# An antibody Fv against a Tsi6 domain-containing protein

The surface covered by the binder consisted of helical segments, a short connecting loop and the acidic C-terminal tail of a Tsi6 domain-containing protein from Acinetobacter. The binder was an antibody Fv. Its heavy and light chain residues are marked HC and LC, and are numbered sequentially along each chain rather than by an antibody scheme.

Target sequence: MKSSNPQKTDQFDQIILSRLLADDFAQPQIKDFDFYKERAVSQIQTAIHGIYKSNNQHEFTIAIAQANAFIDAAINFEFIDLTEKAKWLDDVAKAMRAQLIEESA

Starting design: VH: EVQLVESGGGLVQPGGSLKLSCAASGFTFESYKMNWVRQAPGKGLEWVARIESKILDYDTYYADSVKDRFTISRDDSKNTAYLQMNNLKTEDTAVYYCARGRKLNSIPFAYWGQGTLVTVSS VL: QTVVTQEPSLTVSPGGTVTLTCGSSTGAVTTGNPPNWVQQKPGQAPRGLIGSTSNRGSGTPARFSGSLLGGKAALTLSGVQPEDEAEYYCLLYYSNAWVFGGGTKLTVL

The predicted pose of the binder on its target:
Amino acid sequence: MKSSNPQKTDQFDQIILSRLLADDFAQPQIKDFDFYKERAVSQIQTAIHGIYKSNNQHEFTIAIAQANAFIDAAINFEFIDLTEKAKWLDDVAKAMRAQLIEESA
Amino acid sequence: EVQLVESGGGLVQPGGSLKLSCAASGFTFESYKMNWVRQAPGKGLEWVARIESKILDYDTYYADSVKDRFTISRDDSKNTAYLQMNNLKTEDTAVYYCARGRKLNSIPFAYWGQGTLVTVSS
Amino acid sequence: QTVVTQEPSLTVSPGGTVTLTCGSSTGAVTTGNPPNWVQQKPGQAPRGLIGSTSNRGSGTPARFSGSLLGGKAALTLSGVQPEDEAEYYCLLYYSNAWVFGGGTKLTVL
């Protein structure tokens, strides 16, 4: 049973808060490339999960923008390569189709 | 054809338990959220519970009125959703409908079963 | 706790026009939390009618239109038919929960 306190705050506001509290805002711990790559990938996965969770057009649009932003950041910091970027963009497209295509009688 | 068929309703005493089933067909069940909605005799609709699809880790949500007493579950291999109702009260007397969750921008609860009656009485 | 409020009953003549409203205790109903409508005819299971404020389902007649009006959801029936006699529920999504209004019983006389 998930007992979350559902918020009217959109995912964009939560992502901004996460970035303000991230290691790069404070003096960071010494961590290797694989640690930061895992965090970058986890952020992409969480953002794509947000697309599946969207309940209206507004949330859907924000979630897509968040996913694309994290993918762009990950490639720009070289945590992923072009092959991985293409796969993540395909996963975004799959999530979008899953939310838009309804099976009817 | 999209079909939802509820079963498992009946008469039960206060404090008792009952498990409802919702058999689904005509669509890719595993890709849809599933809901239970109830209607007390002569009263309006009340949403009861939702279970997410596998991609959302089968997360569950409940109305406050049933939280900690009811458990929604699903078995994708059987195309079936369930509602385990424990510590039943007289105010839980209702017709229980299962309803398929919507995709984005579509009609919420476009597809409903015909319902199963649960009567909680001494 | 969120309360969704609708007129308990309304009456309209065949061919007439009627507007059902739906308000939320949490504030104005907006496109950021768009309202939905469910129809239930006597003795039948409910069915979805309107989603995302104004989106008609494939089986929803064109005489049904959804909108926002003065901070409330509105369902307008133009050219009402006798078969439109039903109970109409407003439906909002709030904090991971669906909330139905109390329903409006529409009588066509």

Each trial was made from, and compared with, the best design so far, called the parent sequence. All structures were computed, and the effect of each change was judged from the predicted interface rather than measured.

## The heavy chain loops

The first trial combined HC L56Y and HC L104I. HC Leu56, in CDR-H2, lay against target His49, Tyr52 and Lys53. HC Leu104, in CDR-H3, sat among target Asn55, Asn56, Phe60 and Gln99, with a main-chain hydrogen bond to Gln99. Predicted binding was far weaker, and the parent sequence was kept. The variant could not be placed reliably on the target. A bulky ring or a branch nearer the backbone might have disturbed the fit, but the two effects could not be separated.

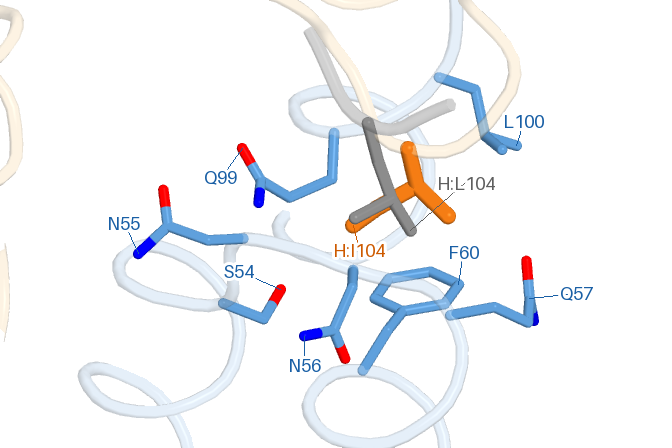
HC L104I is shown near target Asn55, Phe60 and Gln99, with the old side chain in gray, the new one in orange and target residues in blue. These views use one predicted model apiece and draw its polar contacts as dashes; the text follows the consensus of the predictions, so the two can differ.

HC K103I was next paired with HC L104H, at the same leucine. HC Lys103 had hydrogen-bonded to the backbone of target Ala98 and held target Glu102 through packing and a bond from its own backbone. The pair was predicted to destabilize the complex severely and was dropped. No dependable arrangement emerged. Either the loss of the lysine's amino group or a polar ring beside target Phe60 could have been responsible.

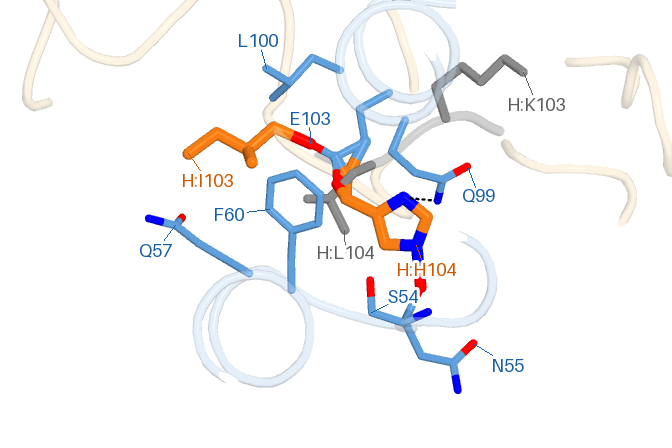
HC K103I and HC L104H are shown with target Asn55, Phe60, Gln99 and Glu103.

The third trial made HC T28A and HC D57R. HC Thr28, in CDR-H1, had hydrogen-bonded to target Glu103 through both side chain and backbone, whereas HC Asp57 only grazed target His49. This variant was predicted to bind much worse and was set aside. Its position on the target was uncertain. Alanine lacks the bonding hydroxyl and arginine reversed a charge, so either change was a plausible cause.

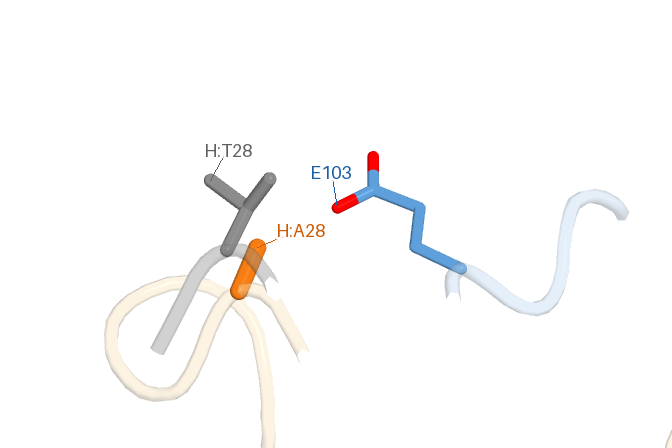
HC T28A is shown beside target Glu103.

HC I55L altered a single CDR-H2 residue that rested on target Tyr52. The change was predicted to be highly damaging, and isoleucine stayed. The model gave no trustworthy binding geometry. Because these residues are isomers of similar hydrophobicity, the result suggested a need for a particular shape, perhaps isoleucine's branch at the beta carbon.

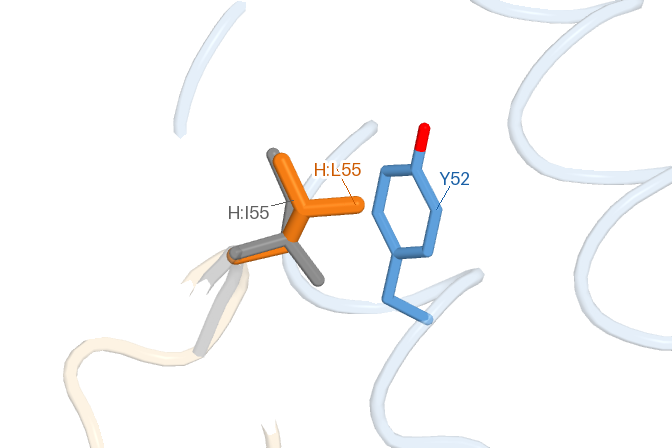
HC I55L is shown beside target Tyr52.

## The light chain loops

HC residues were left alone in the trial of LC Y94D, which replaced a CDR-L3 tyrosine that had no consistent contact with the target. Predicted binding was about the same, and the change was not carried forward. The aspartate also stayed clear of the target, which probably explained why a ring could be traded for a charge.

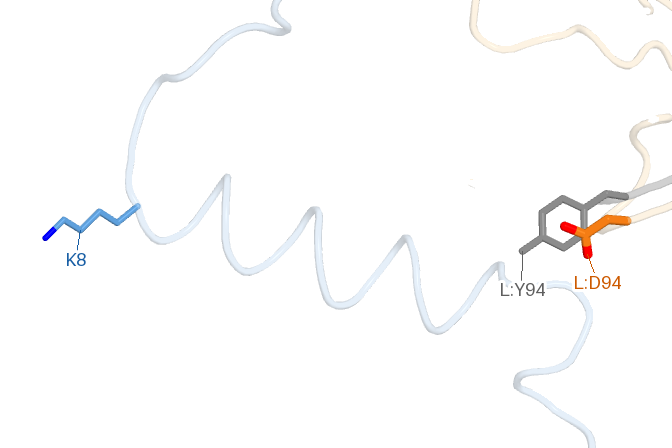
LC Y94D is shown with target Lys8.

In CDR-L1, LC T26L replaced a threonine that likewise had no regular partner on the target. It was predicted to be tolerated without benefit, so the parent sequence stood. Leucine found no partner either, and its added hydrophobic surface presumably had nothing to cover.

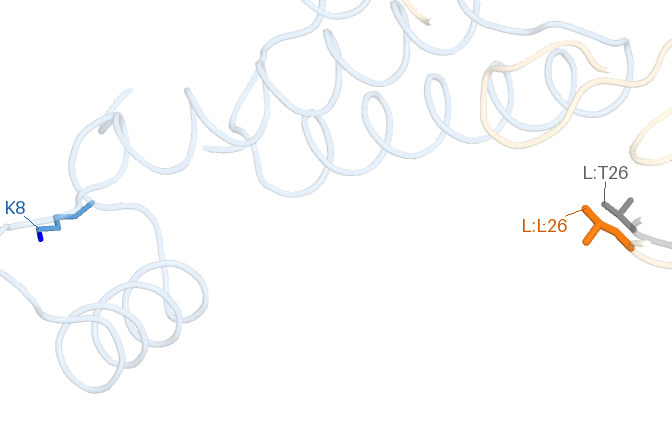
LC T26L is shown with target Lys8.

## Around target Tyr52 and the acidic tail

HC I55W, at the residue resting on target Tyr52, was combined with LC S95M, at a serine without lasting target contact. The variant was predicted to bind worse and was not retained. Its contacts could not be assigned with confidence. Crowding by tryptophan seemed the likelier cause, although the methionine was not tested alone.

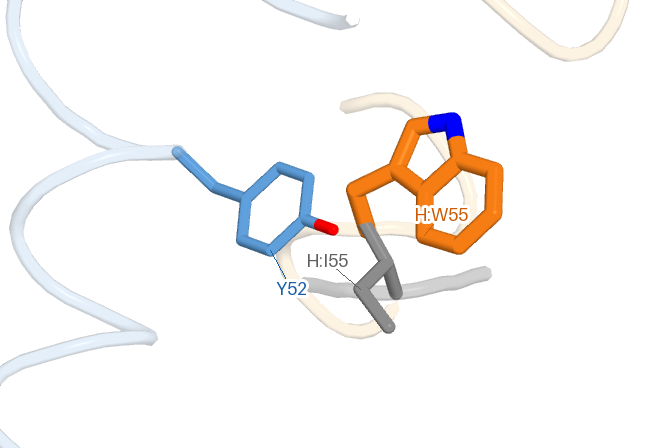
HC I55W is shown beside target Tyr52, with the variant laid onto the pose of the parent sequence.

Another trial joined HC Y32R to HC I55F. HC Tyr32 had leaned on target Glu103 and hydrogen-bonded to its backbone, while HC Ile55 met target Tyr52. Together the changes were predicted to destabilize the complex, and both were discarded. The model settled on no clear placement. Any attraction between arginine and the acidic tail apparently failed to make up for the original side chains.

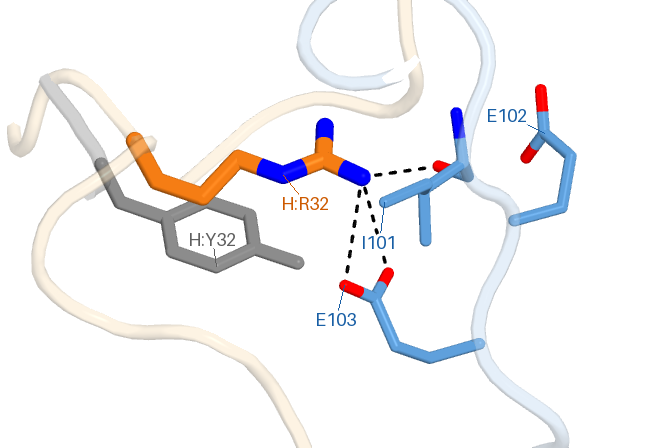
HC Y32R is shown with target Ile101, Glu102 and Glu103.

The same partners of target Glu103 and Tyr52 were then changed by HC Y32N and HC I55L. Predicted binding was weaker, leaving the parent sequence in place. Again there was no reliable structure. The loss was milder than with HC I55L alone, a difference the contacts could not explain.

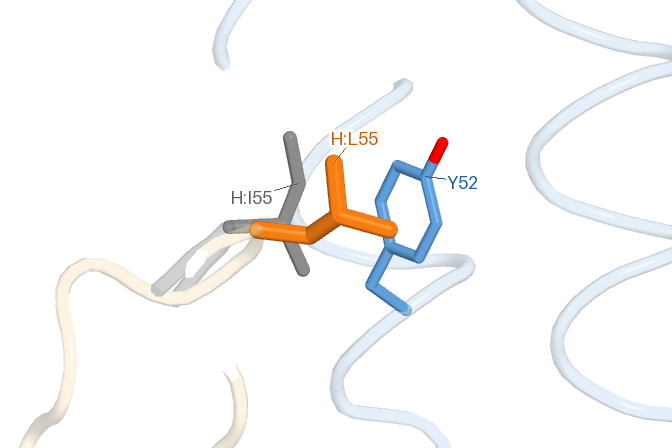
HC I55L is shown next to target Tyr52.

HC G26K added a side chain where glycine had just brushed target Glu103. The change was predicted to be neutral and was not adopted. The lysine formed no persistent contact, so its charge probably contributed little. Elsewhere, HC Glu1 came against target Ala105 and HC Leu104 against target Gln57, without evident benefit.

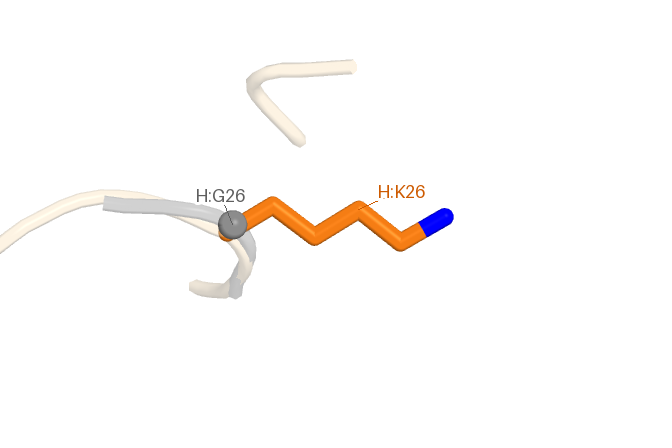
HC G26K is shown with no target residue close enough to be drawn.

HC E52D shortened a CDR-H2 glutamate that did not steadily engage the target. Predicted binding was essentially unchanged, and glutamate remained. Aspartate did not engage it either, as might be expected of the same charge on a shorter arm.

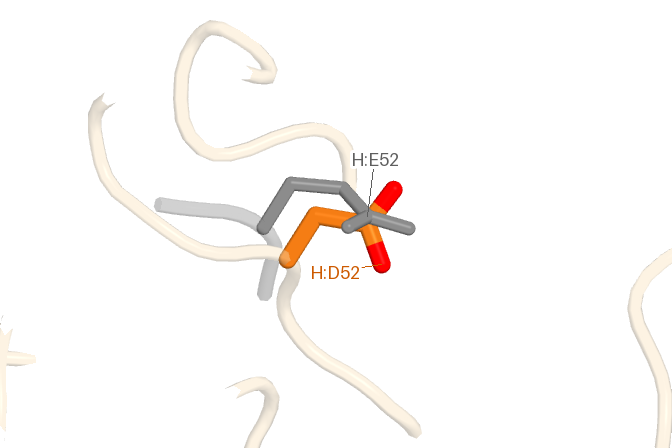
HC E52D is shown alone, as no target residue lay near enough to be drawn.

HC K103L replaced only the lysine that contacted target Ala98 and Glu102. It was predicted to be severely damaging and was rejected. Although no credible complex was obtained, this trial isolated the importance of the lysine. Both leucine and the earlier isoleucine lack its reach, charge and side-chain hydrogen bonding, which probably suited a backbone carbonyl near acidic residues.

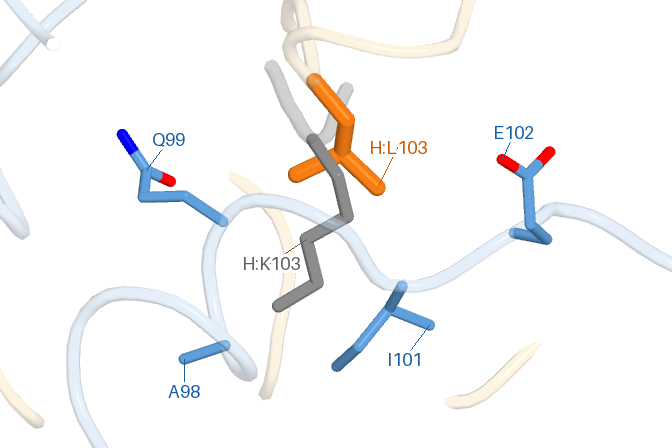
HC K103L is shown with target Ala98, Gln99, Ile101 and Glu102.

HC S53T and HC I55T were tried together, the serine having had no stable contact and the isoleucine having touched target Tyr52. The pair was predicted to be tolerated but offered no advantage, and the parent sequence was kept. HC Thr53 remained unengaged, while HC Thr55 preserved the contact with target Tyr52. HC Lys103 and HC Asn105 also met target Leu100, and HC Leu104 met target Ser54. Threonine shares isoleucine's beta branch, unlike leucine, phenylalanine and tryptophan, which supported the inference that shape mattered more than hydrophobicity at HC position 55.

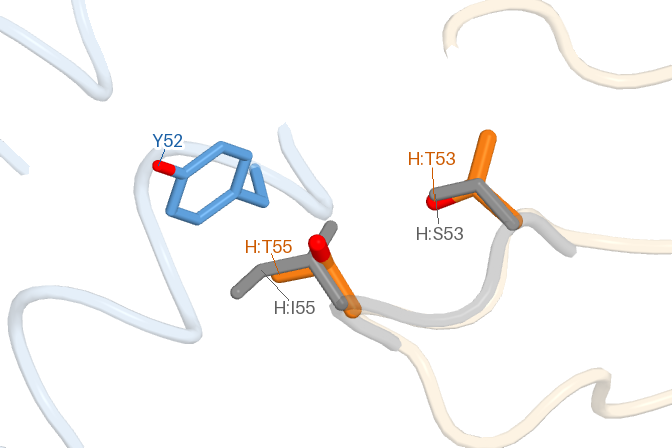
HC S53T and HC I55T are shown with target Tyr52.

HC I55L and HC L104I exchanged isomers at the contact with target Tyr52 and at the site bounded by target Asn55, Asn56, Phe60 and Gln99. The variant was predicted to bind worse and was dropped. Its binding mode was unresolved. Altered branching may again have spoiled the fit, but HC I55L had been unfavorable alone, so the role of HC L104I remained open.

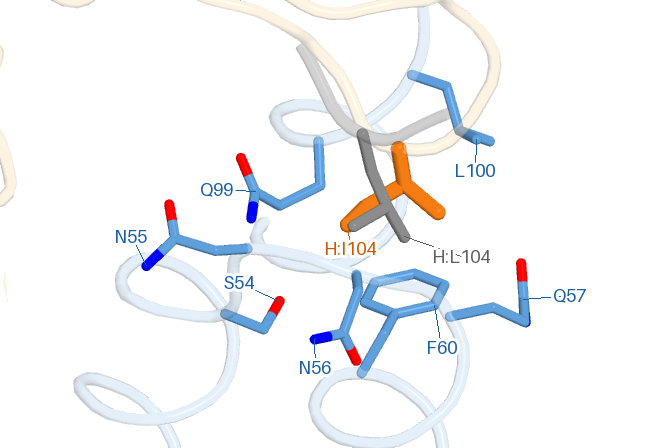
HC L104I is shown among target Asn55, Asn56, Phe60 and Gln99.

HC S53F put an aromatic ring in place of the CDR-H2 serine that lacked a stable contact. The change was predicted to stabilize the complex, and the variant became the parent sequence. HC Phe53 packed against target Tyr52. In addition, HC Lys33 hydrogen-bonded to that tyrosine's backbone, and HC Lys103 and HC Asn105 touched target Leu100. Since the Leu100 contacts had also appeared in the neutral threonine variant, the likelier source of the gain was fuller engagement of target Tyr52, which neither serine nor threonine had reached from this position.

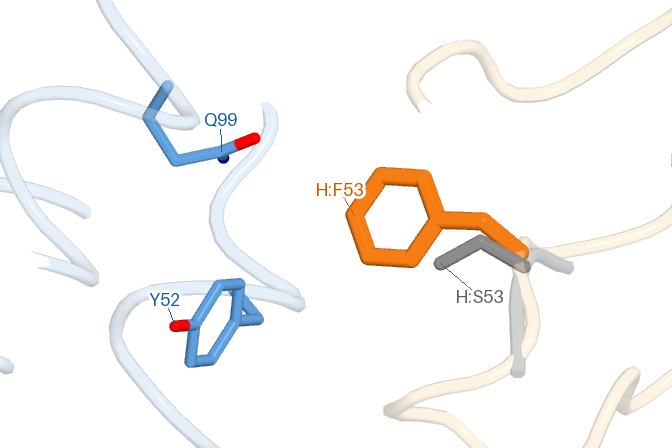
HC S53F is shown with target Tyr52 and Gln99.

## Around target Glu102, His58 and Lys53

With HC Phe53 in place, HC S106R was combined with LC G32R. HC Ser106 had touched and hydrogen-bonded to target Glu102, and in this parent sequence LC Gly32 only skimmed target Asn56 and His58. Predicted binding was stronger, and both changes were carried forward. HC Arg106 lay along target Glu102, formed a salt bridge with it and hydrogen-bonded to the backbone of target Leu100. LC Arg32 packed against and hydrogen-bonded to target His58, while its backbone bonded to target Asn56. HC Asn105 gained a hydrogen bond to target Gln57, but HC Lys103 lost its packing against target Leu100 and Ile101 and its backbone bond to Glu102. Charge pairing at the tail, coverage of the histidine, or both could have outweighed those losses.

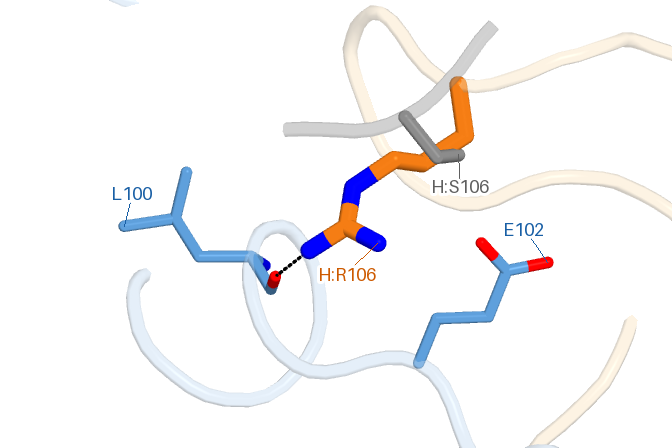
HC S106R is shown with target Leu100 and Glu102.

HC E52Y and LC R32Y then replaced the unengaged CDR-H2 glutamate and the arginine that contacted target Asn56 and His58. The combination was predicted to be advantageous and became the parent sequence. HC Tyr52 lay against target Lys53, which also gained a salt bridge with HC Asp59 and a hydrogen bond with the framework residue HC Tyr61. LC Tyr32 kept the backbone bond to target Asn56 and the packing against His58, though not the hydrogen bond to the histidine. HC Phe27 lost contact with target Glu103, and HC Lys33 lost its bond to target Tyr52. A ring may have suited the aliphatic stem of target Lys53 better than glutamate or aspartate did, but neither change was isolated.

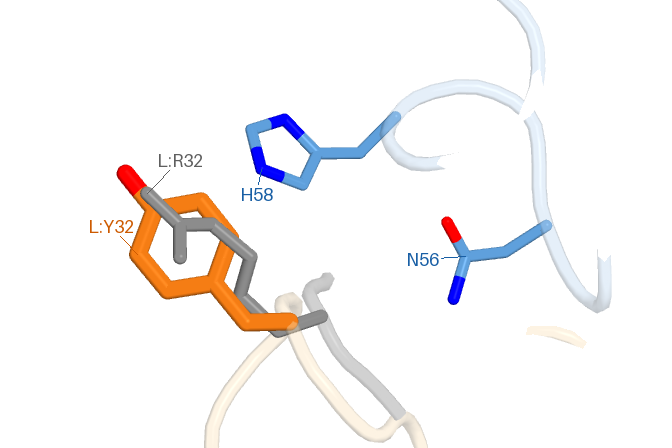
LC R32Y is shown with target Asn56 and His58.

## The interface as a whole

This last variant was the best overall and was predicted to bind far better than the starting design. It differed from the start by HC E52Y, HC S53F, HC S106R and LC G32Y.

Final design: VH: EVQLVESGGGLVQPGGSLKLSCAASGFTFESYKMNWVRQAPGKGLEWVARIYFKILDYDTYYADSVKDRFTISRDDSKNTAYLQMNNLKTEDTAVYYCARGRKLNRIPFAYWGQGTLVTVSS VL: QTVVTQEPSLTVSPGGTVTLTCGSSTGAVTTYNPPNWVQQKPGQAPRGLIGSTSNRGSGTPARFSGSLLGGKAALTLSGVQPEDEAEYYCLLYYSNAWVFGGGTKLTVL

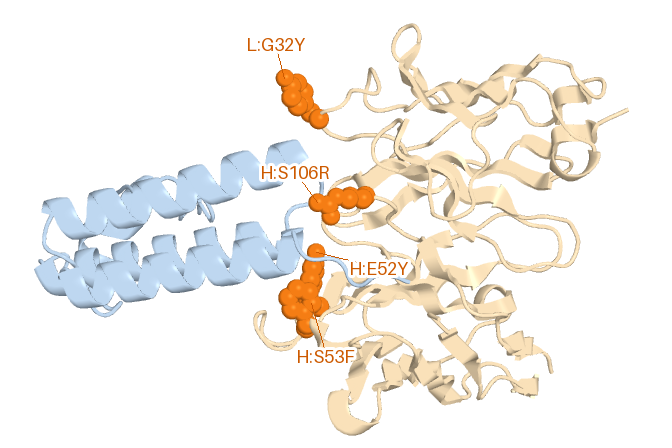
The final complex is shown with the target in pale blue, the binder in pale orange and the side chains that differ from the start as orange spheres.

On the helix bearing target His49, Tyr52 and Lys53, the predictions favored broad coverage by CDR-H2. Phenylalanine at HC position 53 was the only gain traced to a single change. It sat alongside a beta-branched residue at HC position 55, where isoleucine or threonine served, and HC Leu56. In the best design, HC Tyr52, Asp59 and Tyr61 surrounded target Lys53 with a ring, an opposite charge and a hydroxyl.

At the acidic tail, the predictions favored positive charges and hydrogen-bond donors within direct reach. In the confidently modelled final complex, HC Arg100 and Arg102 formed salt bridges with target Glu102, HC Tyr32 and Lys103 also contacted it, and HC Thr28 held target Glu103. HC Arg106 was no longer among the principal contacts, so its own contribution was less certain. In the middle of the site, HC Leu104 fitted against target Ser54, Phe60 and Gln99, while HC Asn105, LC Tyr93 and LC Pro34 covered the loop at target Asn55 and Asn56. A large side chain at LC position 32, reaching target His58, was present in both of the leading designs.

The changes most clearly disfavored by the predictions were leucine at HC position 55 and an aliphatic replacement for HC Lys103. Replacing HC Thr28, Tyr32, Leu56, Asp57 or Leu104 also accompanied weaker predicted binding, though only in paired changes. Variants whose new side chains all stayed out of contact made little difference. The predictions therefore favored keeping the existing close fits and extending neighboring positions with aromatic or basic side chains long enough to reach the target.